# Reading a minibinder interface on the chi subunit of DNA polymerase III

The starting design was a helical, 79-residue minibinder against the chi subunit of DNA polymerase III from Gammaproteobacteria.

Target sequence: MTQVDFYVLPETTSEARWLFACRLIEKVQRMGMDILVAVDNPEQAREFDELLWTFKPESFIPHQLLDIQQPAPVQITYNQESGNHQGLLLNLSSGIPPYFDRFARLSEIVIQEEKALKTSRERFSFYKGRGYPIETRKL

Starting design: DEELEIAKEILKKLVRIAKKKMRKAYRQYSKTMSDEEASEFLQQFARRFIRANLKKMLKKMGFSKAEEILEEIEEEVDL

The two are predicted to dock like this:
Amino acid sequence: MTQVDFYVLPETTSEARWLFACRLIEKVQRMGMDILVAVDNPEQAREFDELLWTFKPESFIPHQLLDIQQPAPVQITYNQESGNHQGLLLNLSSGIPPYFDRFARLSEIVIQEEKALKTSRERFSFYKGRGYPIETRKL
Amino acid sequence: DEELEIAKEILKKLVRIAKKKMRKAYRQYSKTMSDEEASEFLQQFARRFIRANLKKMLKKMGFSKAEEILEEIEEEVDL
């Protein structure tokens, strides 16, 4: 059953959320887990793709847009396609990906911004109401 | 052209980093594909790494020819 993790950041900005996402990806992929990153649209996918190459000096985390034939350990999707990864789903999208329960772990990243807090509470209620195990990590 | 020469020096450093990282990653990828496939696959990632970091550095420096330099220099990448 998918393990849900909520990372609660002290920051208020989407930029802080994405930077934390990059750090989380680096840690998780070093553990040998494959990762799917869900975003909302192709522009976000390209922007996150570029950020993951540049977020810190000498970062080299093989990643690409979702491609079933190319087994990068980190892949980025902006639609309802999830590919073959089953490790970590990192949800940077505006909704709950319908394929989330195919993954061993699901991570949500919460910033201290009014709309983001509301969305995060709704997602927490959704996962809790369906009986998924949830851990909250305040940073 | 001073901007182009600085960009070439940055490129040399990025290529050195990319080669080091490719060697480290090679073992993992060669488990699931041929040596040739793994090398080609990692070269694609190395080129993306180099382009993204070079673009970021040229923008930070405010180079007026950043896009032209990126296009010209990519052909000189030797991995």

Binder helix 2 laid F45 and F49 against target W53 and F60, while its F41 touched the target's Q70–A72 loop and its K55 formed a salt bridge with target E50. From helix 1, I17 and K21 reached target E58, and Y29 met target P73.

Every structure and binding effect here was computed, not measured. Each design was built on the best so far, called the reference, and compared with it. Mutations always refer to the binder.

## Design 1

K21P + F41E came out far behind in the prediction. Both positions lost their target contacts, and the pose changed. Proline may have disrupted helix 1, while glutamate was probably a poor substitute for a ring resting on target P71 and A72.

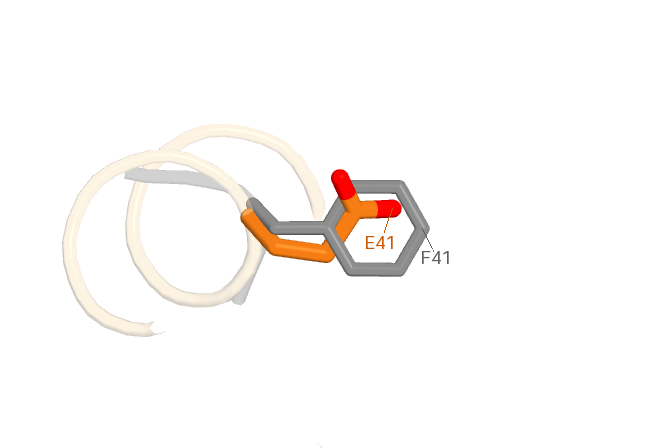
F41E, with the old binder laid onto the new pose and no target residue near enough to draw (in close-ups, old side chains are gray, new ones orange and target residues blue). Dashes in these pictures mark polar contacts in a single prediction; only those that persist from model to model count as bonds in the text.

## Design 2

F45L + R48L + A52V + K55H left the prediction about level. Binder L45 kept target W53, F60 and P62 within a smaller footprint, and binder H55 lost the salt bridge. New contacts with target P71–P73 may have compensated.

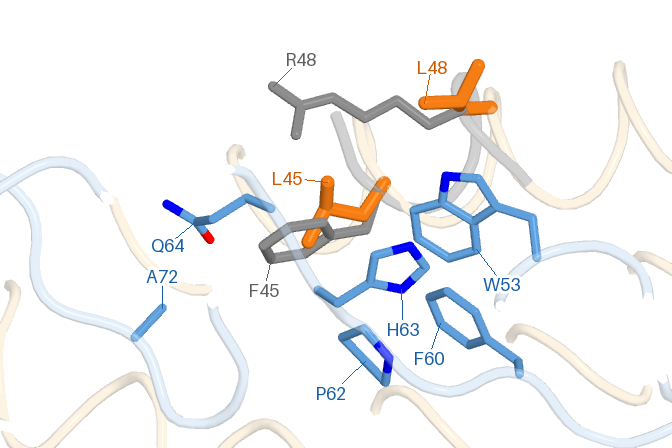
F45L and R48L beside target W53, F60 and P62.

## Design 3

A52F + K55Q was expected to hurt badly. Binder F52 reached target E50 as well as W53, but the salt bridge disappeared. Since design 2 tolerated losing that bridge, the bulky ring was the likelier problem.

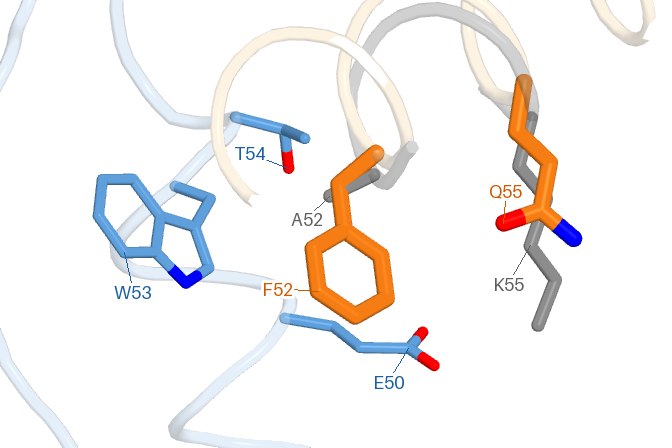
A52F and K55Q near target E50, W53 and T54.

## Design 4

A25Y + Y29F came out ahead in the prediction and became the reference. On helix 1, A25 had made no steady contact. Tyrosine there lay against target F60 and P62 and hydrogen-bonded to target Q29 and the F60 backbone, while binder F29 shifted to target P62 and P71. A ring with a polar tip plausibly suited this mixed surface, though neither mutation was tried alone.

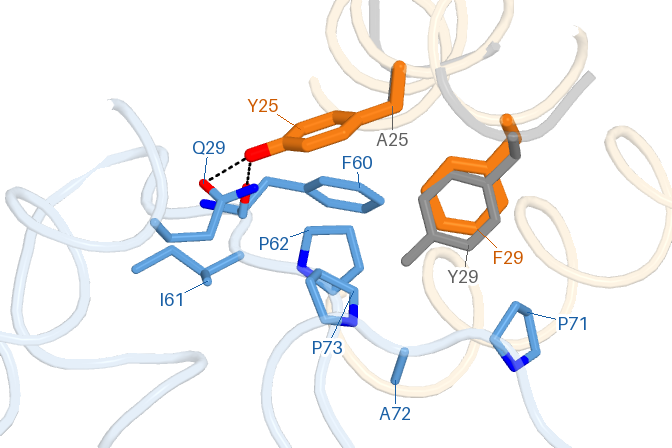
Y29F and A25Y with target Q29, F60, P62 and P71.

## Design 5

With F45H + R48T, the prediction fell far behind. Binder H45 hydrogen-bonded to target Q64 and the H63 backbone, but position 48 lost its own bond to that backbone, and several binder contacts with target P71 vanished. The new bonds may not have repaid burying a polar ring.

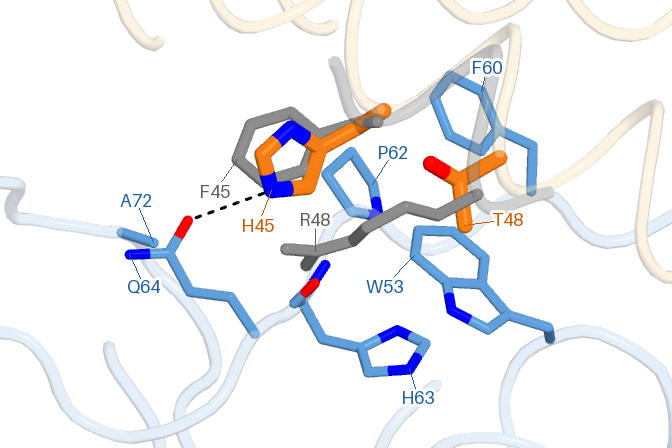
F45H and R48T near target W53, H63 and Q64.

## Design 6

A46S + R48P was expected to hurt. Binder S46 only grazed target F60, and binder P48 kept target W53 but lost the hydrogen bond to H63. Proline lacks a backbone NH and may have strained helix 2.

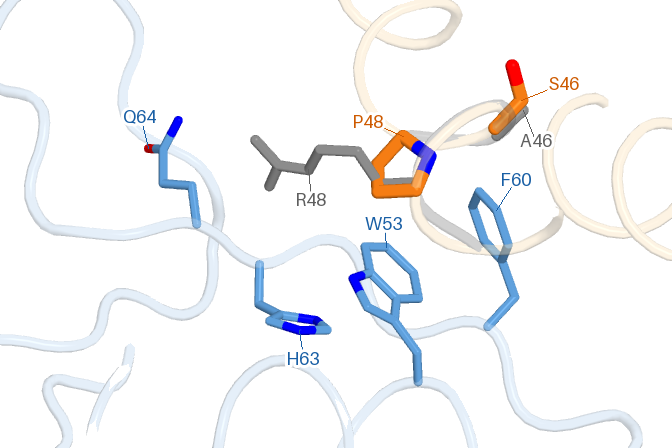
R48P and A46S beside target W53, F60 and H63.

## Design 7

F41R + A46F finished far behind in the prediction. No reliable pose emerged, so contacts could not explain why. Losing the ring at binder position 41 or crowding target F60 from position 46 were both plausible causes.

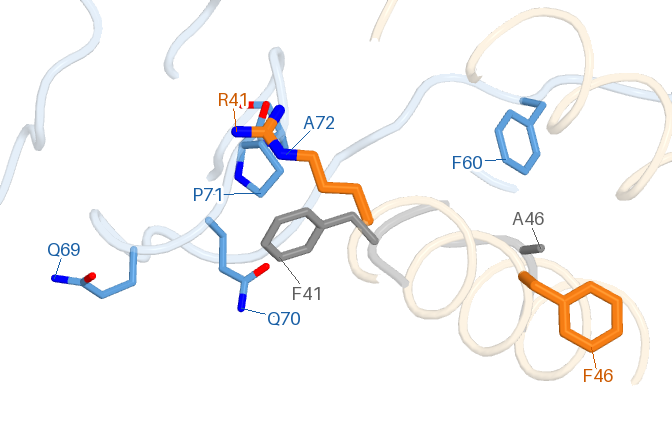
A46F and F41R laid onto the earlier design's pose, near target F60, Q70 and P71.

## Design 8

D35E + F45M + F49Y + M57Q was expected to help, and all four mutations passed into the new reference. Binder M45 retained target W53 and P62, Y49 retained target W53, S59 and F60, and binder F41 gained target P62 and A72. Binder E35 and Q57 made no steady contact. Flexible methionine may have let its neighbors settle, but the contacts singled out no cause.

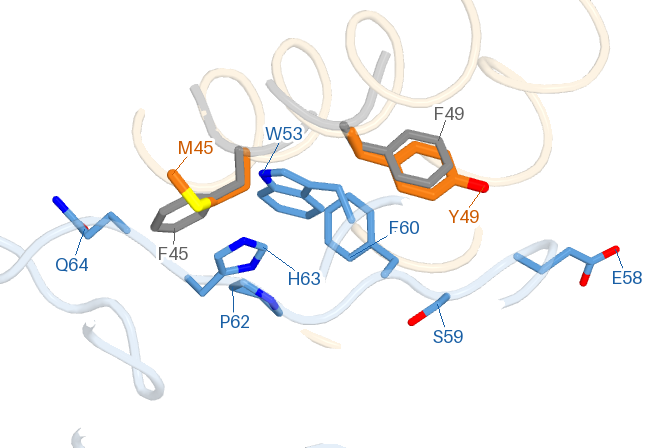
F49Y and F45M against target W53, S59, F60 and P62.

## Design 9

K21G + M45W + Y49E + A52G came out far behind in the prediction. The binder found no dependable pose. Glycines can loosen helices, tryptophan may have been too large, and glutamate put a charge where a ring had covered target W53 and F60.

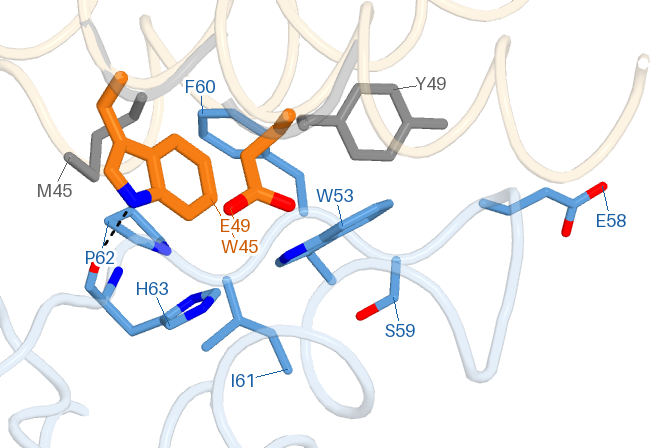
M45W and Y49E with target W53, F60 and P62.

## Design 10

A46G + K55R made little predicted difference. Arginine preserved the salt bridge to target E50. Binder G46 largely withdrew from target F60, but binder M22 and M45 gained contact there, perhaps covering the loss.

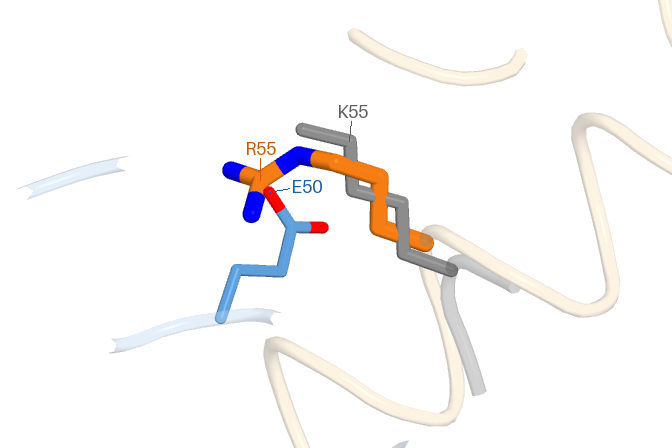
K55R beside target E50.

## Design 11

For V15I + L58M, the prediction stayed essentially unchanged. Both were conservative hydrophobic swaps, one in each helix, at positions without steady target contact before or after.

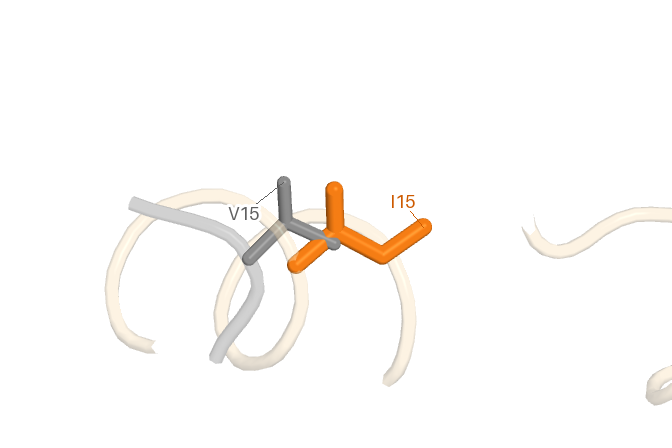
V15I, with no target residue near enough to draw.

## Design 12

F41I + Q44L + M45Q + A52S came out behind in the prediction. Binder I41 touched only target Q70, giving up P62, P71 and A72. Binder Q45 hydrogen-bonded to the target H63 backbone and S52 to target E50, but the E50 salt bridge disappeared. The new bonds apparently could not offset those losses.

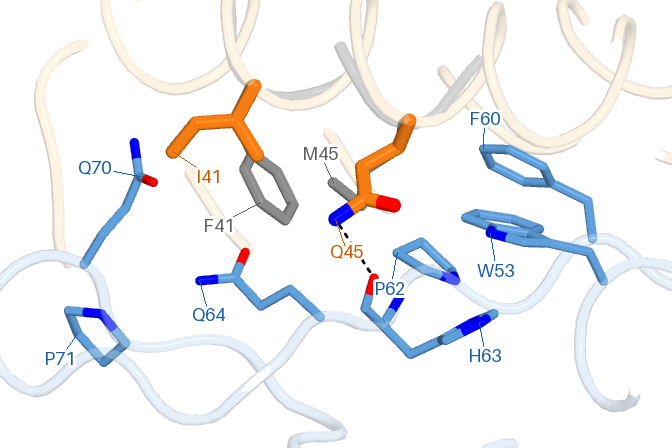
M45Q and F41I near target P62, H63, Q70 and P71.

## Design 13

Y25F + R48S + Y49W + N53Y was expected to hurt greatly. Without the hydroxyl, binder F25 kept its packing on target F60 and P62 but lost both hydrogen bonds. Binder S48 dropped the reference's salt bridge to target D49, and Y53 its bond to the target W53 backbone. New backbone bonds from binder W49 and Y53 seemingly fell short.

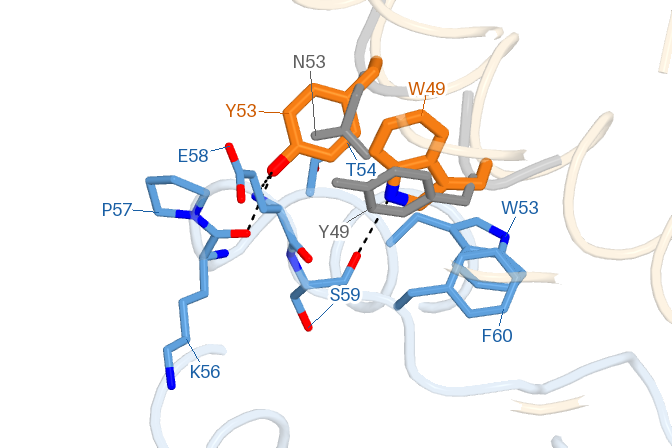
Y49W and N53Y along target W53, T54 and K56–F60.

## Design 14

K21L + Y25M + A52V + K56E landed far behind in the prediction. Binder L21 still touched target F60, but position 25 again lost its hydrogen bonds, and binder E56 lost the bond to the target T54 backbone. The parallel with design 13 suggested that the tyrosine's hydroxyl mattered.

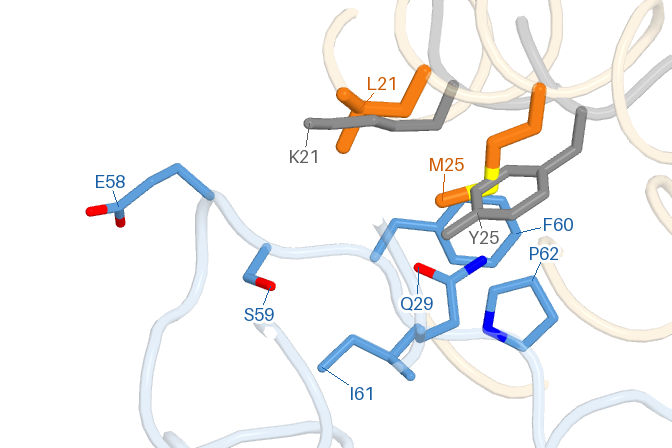
Y25M and K21L near target Q29, F60 and P62.

## Design 15

The prediction put A18K + Y49K behind. Both lysines hydrogen-bonded to target backbone, around the K56–S59 stretch, yet binder K55 lost its salt bridge and binder K56 its hydrogen bond. A charged chain probably covered target W53 and F60 less well than a ring.

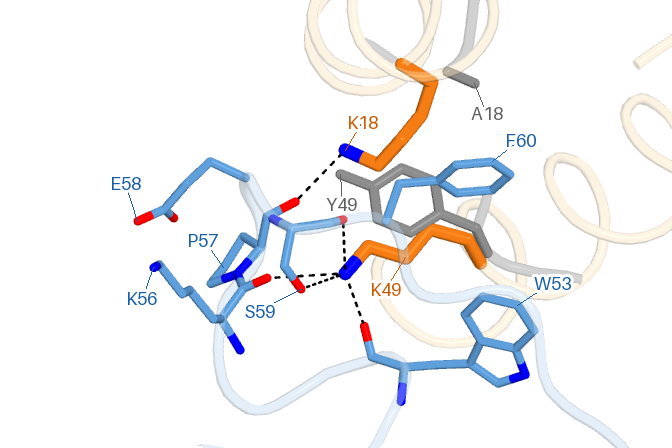
Y49K and A18K with target W53, P57, S59 and F60.

## Design 16

K21R + M33F + L42F + Q44E was expected to hurt. Binder R21 approached the like-charged target R30, and the salt bridge to target E50 was lost. The new rings added little: binder F33, in the loop, kept target P71, while F42 only brushed the target.

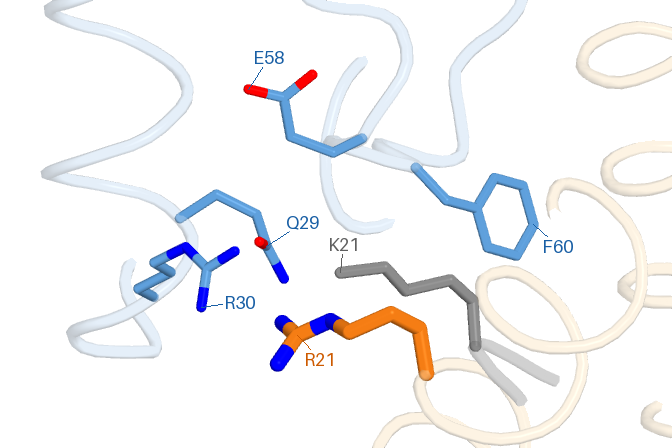
K21R near target R30, E58 and F60.

## Design 17

K21R + L42I + M45A + K56I came out roughly even in the prediction. Binder A45 still reached target W53, F60 and P62, suggesting that bulk was optional there, and binder I56 touched target T54 without a hydrogen bond. Binder R21 again neared target R30, so repulsion alone was unlikely to explain design 16.

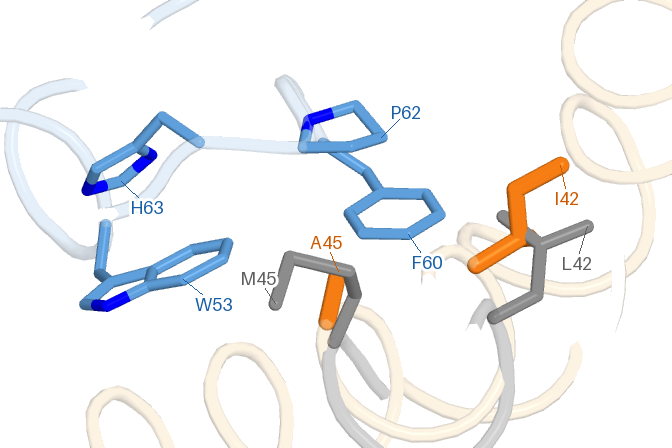
M45A and L42I beside target W53, F60 and P62.

## Design 18

A18N + K21R + F41L + N53K came out far behind in the prediction. Like isoleucine earlier, leucine at 41 reached only target Q70. Binder K53 traded the target W53 backbone for that of P57, and binder Y25 lost its bond to target Q29. Several anchors shifted together, leaving the blame uncertain.

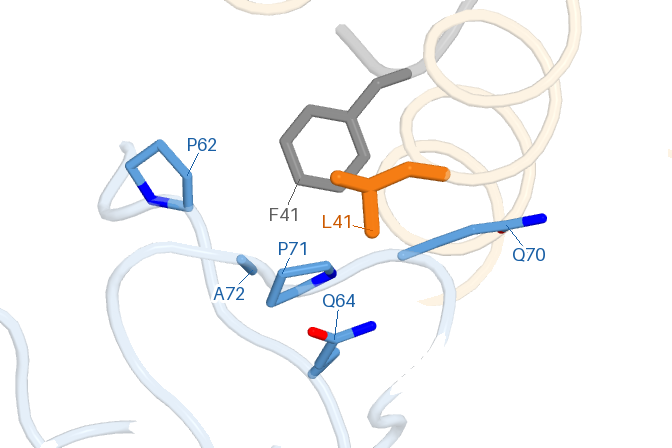
F41L near target P62, Q70, P71 and A72.

## The overall best

Design 8 remained the reference, far ahead of the start in the prediction and with a confidently modelled interface. It carried A25Y + Y29F + D35E + F45M + F49Y + M57Q.

Final sequence: DEELEIAKEILKKLVRIAKKKMRKYYRQFSKTMSEEEASEFLQQMARRYIRANLKKQLKKMGFSKAEEILEEIEEEVDL

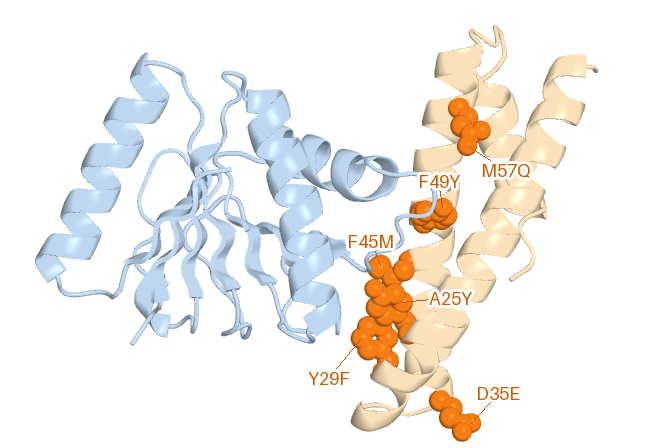
The final complex, with the target pale blue, the binder pale orange and side chains differing from the start as orange spheres.

## What this target wants

The predictions favor covering target W53, F60 and P62 with nonpolar side chains and placing hydrogen bonds around them. On the binder, that means tyrosine at 25 to reach target Q29 and the F60 backbone, phenylalanine at 41 for target P62, P71 and A72, tyrosine or phenylalanine at 49, and asparagine at 53 for the target W53 backbone. Position 45 appears to need a nonpolar side chain of flexible size, up to phenylalanine, while 46 and 52 suit small ones. Arginine at 48 and a positive charge at 55 complement target D49 and E50, though both seem replaceable.

The predictions disfavor helical prolines, charges at 41 or 49, polar residues at 45 and large rings at 46 or 52. Extra hydrogen bonds did not guarantee a predicted gain. Because every design combined mutations, these preferences remain inferences.